# Fitting a minibinder to a helical face of ComK

This site on the competence regulator ComK (YlbF/YmcA-like, from Bacillota) mixes greasy side chains with acids, amides and hydroxyls. A binder must cover the former without stranding the latter, which give up water when buried and need new hydrogen-bond partners.

Target sequence: MGLFSKKKKEKIDFDAVFKEQYKSINQLMMQANDELDFVIKESLLKVVVEKYDELLMLIDQGAQFDKAHFQSLKESAVHQLESVHQINQDC

Starting binder, 94 residues: DEEEEEDEEERKRRIKKRIIRALKIIIKKLRKESDNKEKKELLDIIEEALEEADDAKDFRKVEALVEKLKEIDSSDLDIDFLLNIVRLLIRVLQ

In silico complex, binder last:
């Protein structure tokens, strides 16, 4: 019975998924940059960093993008998160 | 309504105060981490301008000083962050 179950073979367009994820990251960064509440800004930047981790996994899965470039972009977002975190600790 | 206008001015004052505090934290970090005398002197000028700043025009002067700081060290991510936060304050106060 299990052998006749034919999965529809979906071709995952990892480049398209990557581009959509990167668009989502950029929208969140724009939202974070405009956020006046530093606690909310920190939460937004945490999500950005998480989404960069997912973005880098898409490269590992087959998205044809320069991993080192996007790792550098992630590191910039992490630095910004650390700066906001420090501001919130010194409240 | 007069009461609603006072509430909005009080909100802007609280936001201004919080952002100025954040700017001082960033300036202190940049000053502590820098070995460059020219950069440290400019940071002192920026902090002094920030202490005297009141309206959007004053903070545009602060923005110009931070842009000079970026010219000295164009790769410093804390300077980029400082510039973003100053610009955010200007938009609140406009």
């Amino acid at each position: 019975m299990g052998l006749f179950s034919k999965k529809k073979k979906e071709k995952i367009d990892f480049d398209a998924v990557f581009k959509e994820q990167y668009k989502s990251i950029n929208q969140l960064m724009m939202q974070a940059n405009d956020e006046l509440d530093f606690v909310i800004k920190e939460s937004l930047l945490k999500v950005v960093v998480e989404k960069y981790d997912e973005l880098l996994m898409l490269i590992d899965q087959g998205a044809q993008f320069d991993k080192a470039h996007f790792q550098s972009l992630k590191e910039s977002a992490v630095h910004q998160l650390e700066s906001v975190h420090q501001i919130n600790q010194d409240c | 309504d007069e009461e609603e206008e006072e509430d909005e001015e009080e909100r802007k004052r609280r936001i201004k105060k919080r952002i100025i505090r954040a700017l001082k934290i960033i300036i202190k970090k940049l000053r502590k981490e820098s070995d460059n005398k020219e950069k440290k002197e400019l940071l002192d000028i920026i902090e002094e301008a920030l202490e005297e700043a009141d309206d959007a025009k004053d903070f545009r002067k602060v923005e110009a000083l931070v842009e000079k700081l970026k010219e000295i060290d164009s790769s410093d991510l804390d300077i980029d962050f400082l510039l973003n936060i100053v610009r955010l304050l200007i938009r609140v106060l406009q």

All structures and changes in binding described here are predictions, not measurements.

The binder starts with helices 1 and 4 against the target's nonpolar Leu36, Phe38 and Ile87, flanked by polar contacts. Every mutation is in the binder, and each mutant is compared with the working design, the best so far.

## The two contact helices

Problem: What do Ile19 to Val and Lys29 to Arg do in helix 1?

Solution: The pair is computed to be unfavorable. Val19 packs against target Leu36 and Arg29 hydrogen-bonds to target Gln86, where the old residues only grazed the surface. However, binder Ile25 leaves target Ile87, which may outweigh those gains.

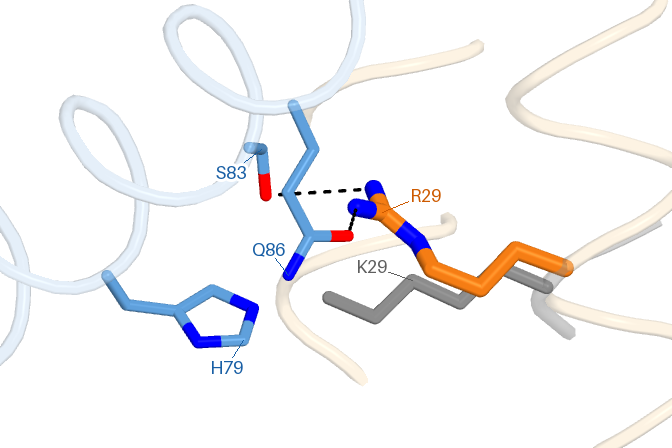
Lys29 to Arg near target His79, Ser83 and Gln86, with the old side chain gray, the new one orange and target residues blue. Only one of the repeated predictions is pictured each time, with dashes for its possible hydrogen bonds; the discussion ignores those that don't recur across predictions.

Problem: How does Leu88 to Trp fare in helix 4?

Solution: The modelled interface deteriorates sharply. Leucine rests on target Asp34 and Leu36, while tryptophan keeps only Leu36. The binder shifts and Ala22 loses target Phe38, suggesting that the large ring fits poorly.

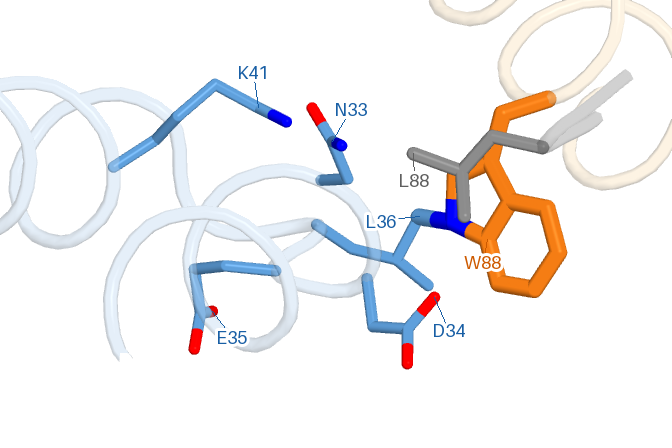
Leu88 to Trp beside target Asp34 and Leu36.

Problem: What follows from Arg18 to Phe, Arg21 to Ile, Phe81 to Tyr and Leu88 to Phe?

Solution: This mutant is computed to be highly unfavorable, and it cannot be placed reliably. Isoleucine cannot make Arg21's hydrogen bond to the target's Asp90 backbone, and Tyr81 adds a hydroxyl to a ring that lay against target Val84 and Ile87. No single cause can be identified.

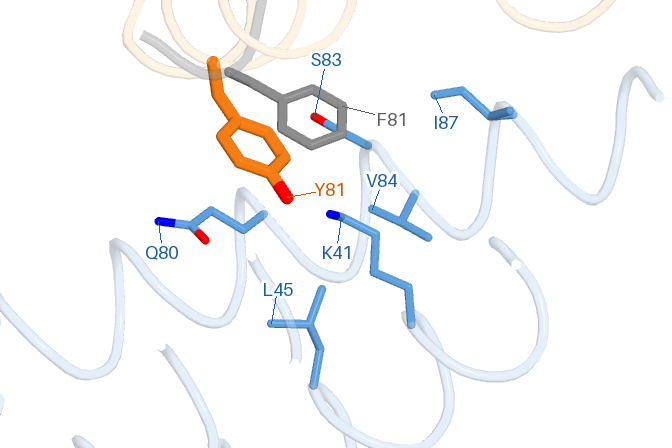
Phe81 to Tyr near target Gln80, Ser83, Val84 and Ile87.

Problem: What about Ile25 to Leu, Phe81 to Leu, Ile85 to His and Arg91 to Lys?

Solution: The modelled interface deteriorates severely, leaving no trustworthy arrangement. All four original residues touched the target. Polar histidine may be a poor substitute for Ile85 against target Phe38, and lysine could alter Arg91's salt bridge to target Asp34.

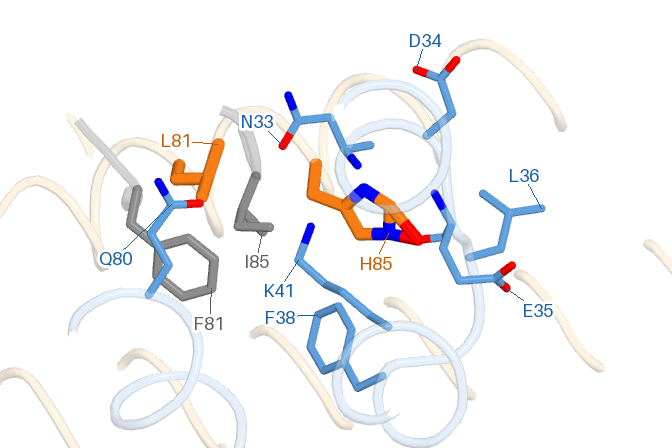
Ile85 to His and Phe81 to Leu near target Phe38, Lys41 and Gln80.

Problem: How do Lys12 to Arg, Arg21 to Lys and Ile85 to Thr combine?

Solution: They are computed to be strongly unfavorable. Position 12 makes no lasting contact, Lys21 trades the target's Asp90 backbone for that of Gln89, and Thr85 adds a hydrogen bond to target Lys41. The binder shifts, and its Ile15, Ala22 and Ile26 lose nonpolar contacts that the new bond apparently cannot replace.

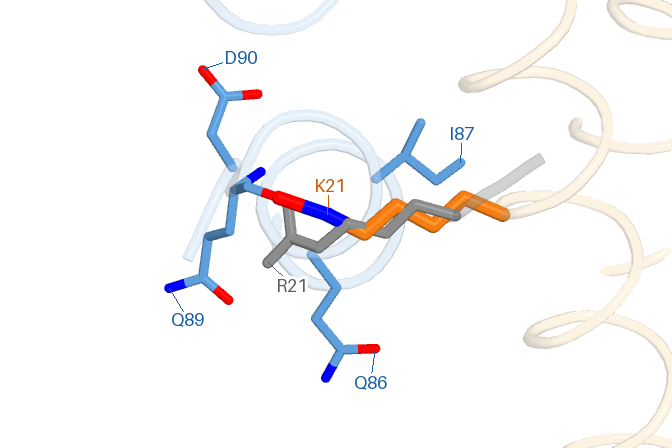
Arg21 to Lys near target Ile87, Gln89 and Asp90, with the old binder laid onto the new pose.

## The polar flank and the center

Problem: What is the effect of Asp78 to Gln in helix 4?

Solution: The modelled interface deteriorates. Aspartate hydrogen-bonds to target His79 and Ser83, whereas the longer, neutral glutamine bonds to target Ser76 as the binder shifts. The short carboxylate seems better matched to this polar pair.

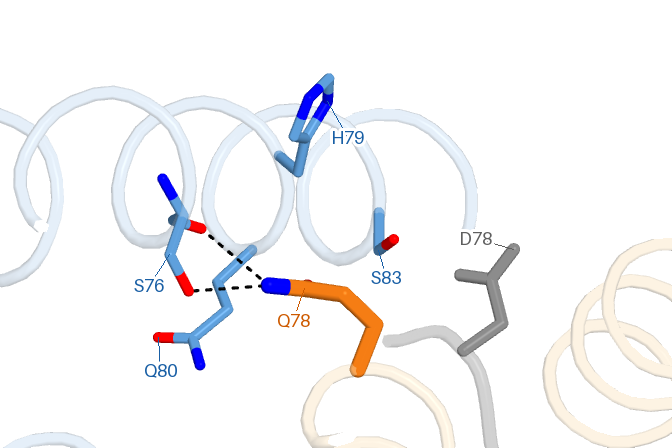
Asp78 to Gln near target Ser76, His79 and Ser83.

Problem: What comes of Arg18 to Gly, Asp78 to Glu and Leu88 to Gln?

Solution: The combination is computed to be very unfavorable, with no dependable binding geometry. Glycine may loosen helix 1, glutamate may overreach target His79 and Ser83, and glutamine offers target Leu36 a polar group in place of hydrocarbon.

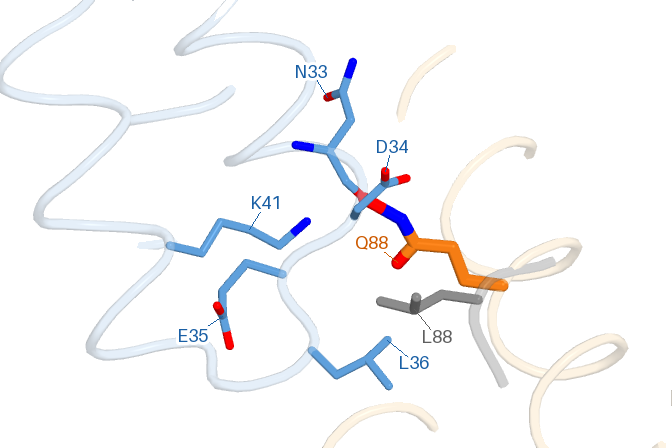
Leu88 to Gln near target Asp34 and Leu36.

Problem: How does helix 1 respond to Ala22 to Arg?

Solution: The modelled interface deteriorates drastically, and no convincing complex emerges. Alanine's methyl group sits against target Phe38 and Ile87, where a long, charged side chain probably finds neither room nor water.

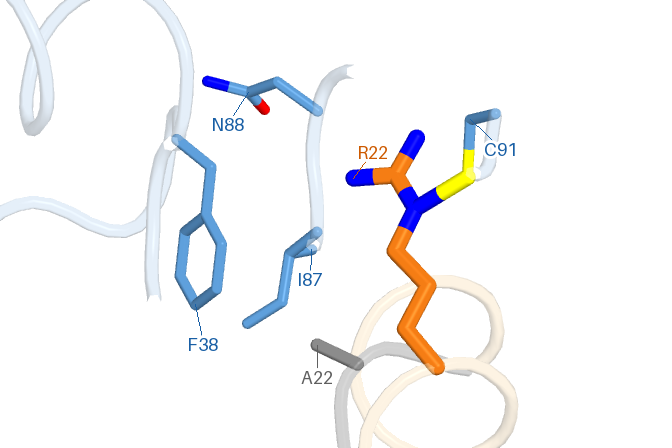
Ala22 to Arg near target Phe38 and Ile87.

Problem: And Lys29 to Tyr, farther along that helix?

Solution: This mutation is computed to be favorable and enters the working design. Like lysine, tyrosine only brushes target His79 and Ser83, so its own contacts do not explain the gain. The binder repositions, bringing Arg18 and Arg21 onto target Ile87 and bonding Arg18 to target Asn88, although Ile15, Ala22 and Ile26 lose contacts.

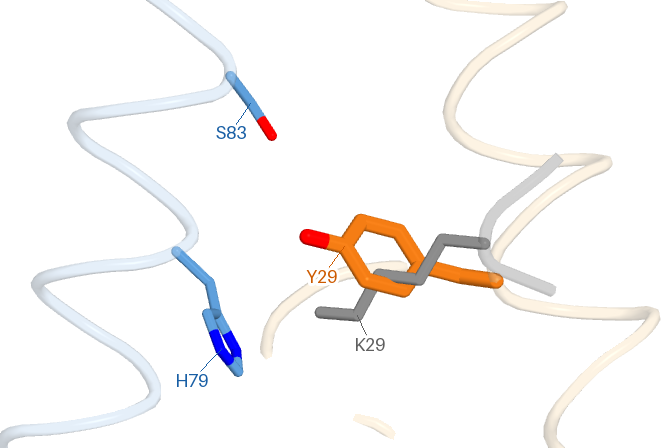
Lys29 to Tyr near target His79 and Ser83, with the old binder laid onto the new pose.

Problem: What results from Asp1 to Ser, Arg21 to Lys and Leu77 to Pro?

Solution: The modelled interface improves, and all three are kept. Lys21 still rests on target Ile87, with one backbone hydrogen bond moving from that residue to Gln86. Position 1 makes no stable contact, and position 77 only skims the target before and after. Proline might steady the start of helix 4, but the contacts offer no clear explanation.

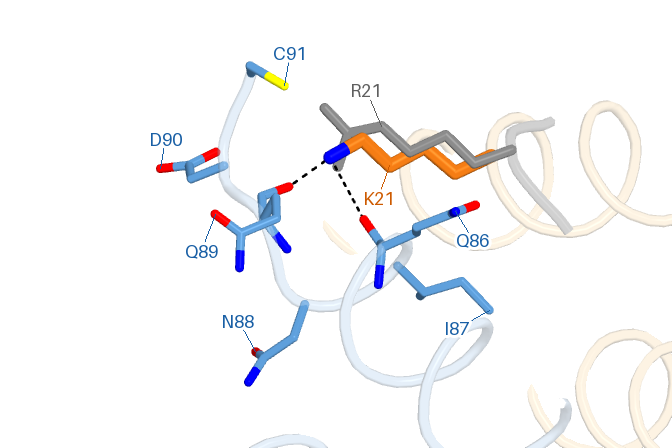
Arg21 to Lys near target Gln86, Ile87 and Gln89.

## The nonpolar patch and its rim

Problem: What happens with Arg18 to Phe, Ile19 to Phe, Ile26 to Leu and Phe81 to Leu?

Solution: The set is computed to be favorable and joins the working design. In a shifted pose, Phe18 adds target Cys91 to arginine's contacts with Phe38 and Ile87. Phe19 reaches target Leu36 and Phe38, and Leu26 reaches Ile87, both from previously idle positions. Leu81 keeps target Val84 but releases Gln80.

Broader nonpolar coverage plausibly drives the gain. Phe18 and Leu81 each appeared in a poor mutant earlier, so a group's outcome cannot be assigned to every member.

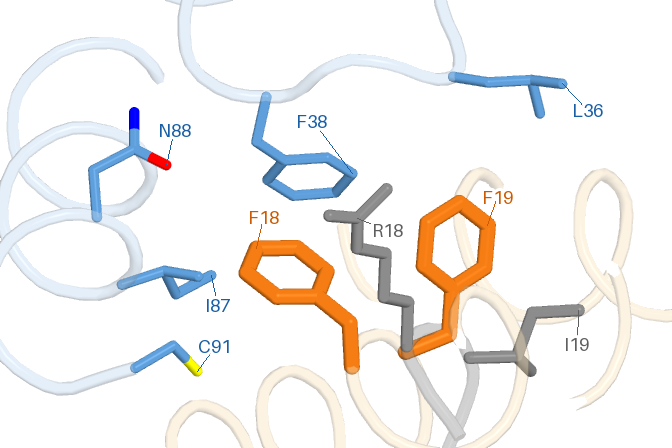
Arg18 to Phe and Ile19 to Phe near target Leu36, Phe38 and Ile87, with the old binder laid onto the new pose.

Problem: How do Lys21 to Asp, Ile25 to Val, Tyr29 to Ser and Val92 to Tyr fare?

Solution: The modelled interface deteriorates greatly, and the binder's placement becomes uncertain. Asp21 could repel target Asp90, serine may be too short to replace Tyr29's contacts with target Gln86 and Asp90, and Tyr92 may crowd target Leu36.

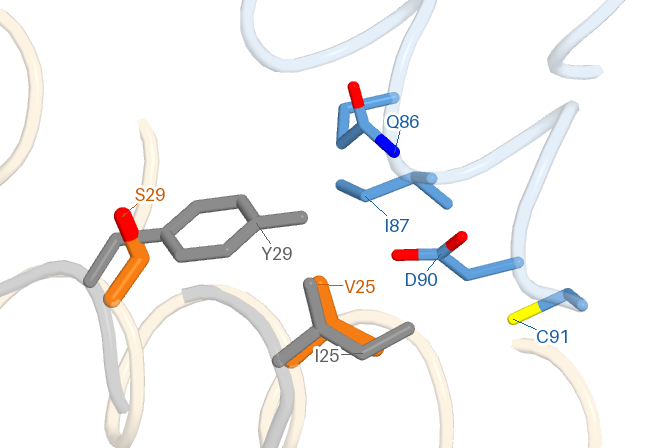
Ile25 to Val and Tyr29 to Ser near target Gln86, Ile87 and Asp90, with the mutant laid onto the earlier pose.

Problem: What do Phe59 to Thr, in helix 3, and Ile85 to Thr do?

Solution: Together they are computed to be markedly unfavorable. Position 59 stays off the target, while the smaller, more polar Thr85 nearly loses the contact isoleucine made with target Phe38. Binder Asp78 also loses its bond to target Ser83. Every mutant with a polar residue at 85 has fared badly, though none changed it alone.

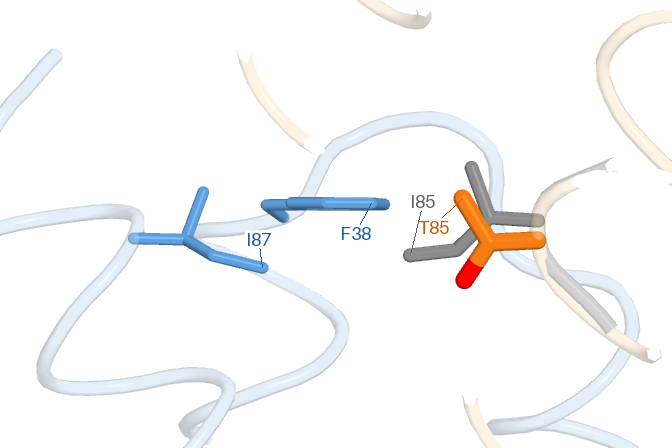
Ile85 to Thr near target Phe38 and Ile87.

## On and behind the binding face

Problem: What follows from Ile46 to Leu, Phe59 to Thr, Leu82 to Phe and Val86 to Ala?

Solution: The modelled interface deteriorates substantially. None of these positions holds a target contact, yet binder Phe19 loses target Leu36 and Phe38, and Ala22 loses target Ile87. Repacking within the binder may displace helix 1.

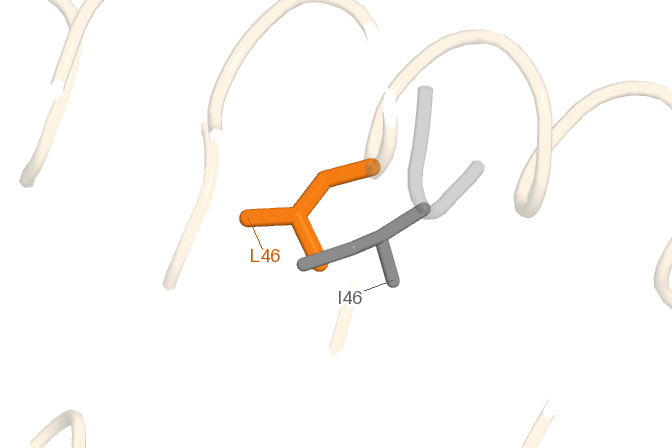
Ile46 to Leu, with no target residue close enough to be drawn.

Problem: What does Phe19 to Leu change?

Solution: The computed effect is about neutral, and Phe19 stays. Leucine gives up target Leu36 but retains Phe38, so an aromatic ring appears dispensable here.

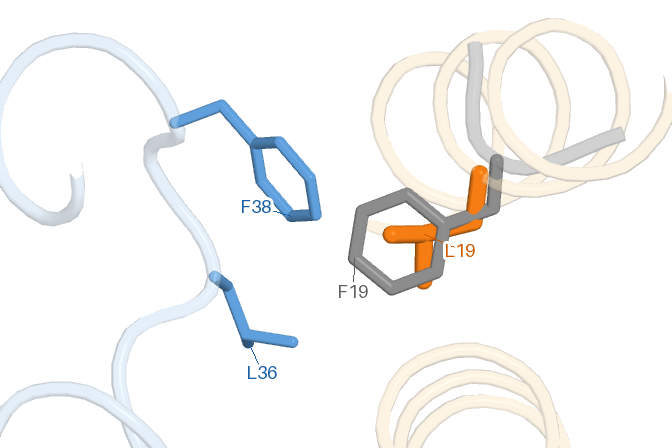
Phe19 to Leu beside target Leu36 and Phe38.

Problem: What is the effect of Tyr29 to Asn with Phe59 to Thr?

Solution: The modelled interface improves, and both are carried forward. Tyrosine leaned on target Gln86 and bonded to Asp90, whereas asparagine hydrogen-bonds to Gln86, amide to amide. Binder Arg91 gains a bond to the target's Asp34 backbone. Thr59 still makes no contact, and the two mutations' contributions cannot be separated.

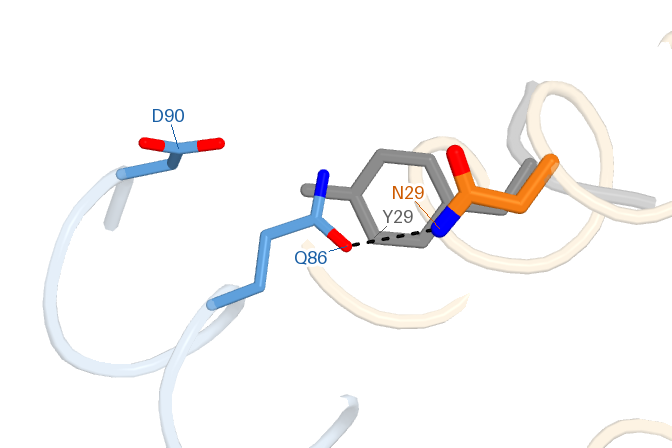
Tyr29 to Asn near target Gln86 and Asp90.

Problem: What about Lys37 to Glu in helix 2 and Val62 to Leu in helix 3?

Solution: This pair is computed to be unfavorable. Neither position engages the target before or after, so the effect is probably indirect. Despite gains elsewhere, binder Phe18 and Ala22 lose target Ile87, and Phe19 loses target Leu36.

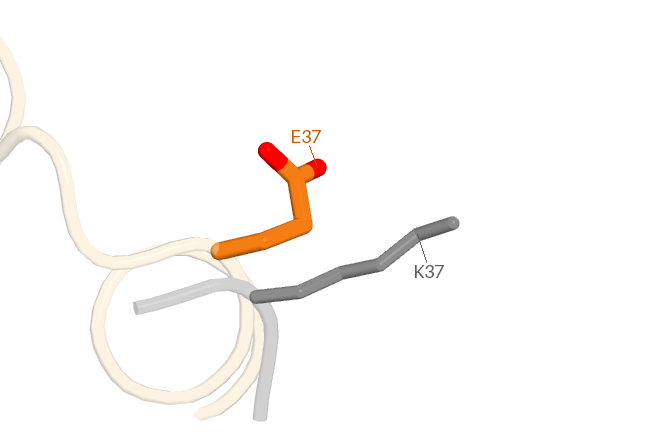
Lys37 to Glu, with the old binder laid onto the new pose and no target residue close enough to be drawn.

## The whole interface

The best design is the one that gained Asn29 and Thr59. It is predicted to bind far better than the start, with a confidently modelled interface.

Final binder: SEEEEEDEEERKRRIKKFFIKALKILIKNLRKESDNKEKKELLDIIEEALEEADDAKDTRKVEALVEKLKEIDSSDPDIDLLLNIVRLLIRVLQ

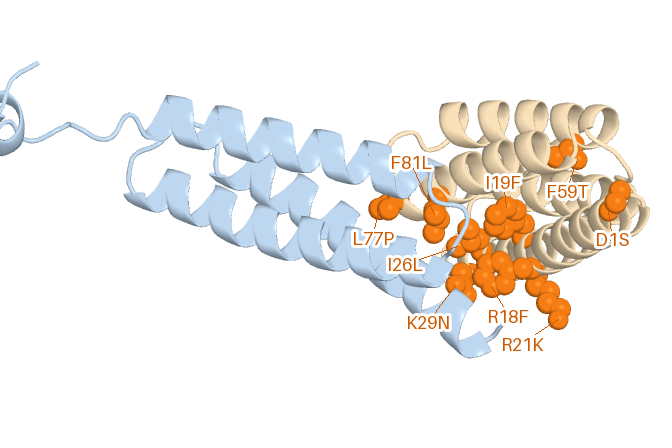
The final complex, with the target pale blue, the binder pale orange and side chains that differ from the start as orange spheres.

The predictions favor nonpolar cover for the target's Leu36, Phe38, Val84 and Ile87. Binder helix 1 supplies Phe18, Phe or Leu at 19, a small Ala22, Ile25 and Leu26, while helix 4 adds aliphatic Leu81, Ile85 and Leu88.

Around this patch, they favor well-placed polar partners: binder Asp78 for target His79 and Ser83, Arg91 for target Asp34, Asn29 for target Gln86, and Asn84 for target Asn33 and Lys41.

The clearest things to avoid are a large, charged residue at binder position 22, tryptophan at 88 and glutamine at 78. Polar residues at 85 are also suspect, as are changes behind the binding face that pull helix 1 off the nonpolar patch.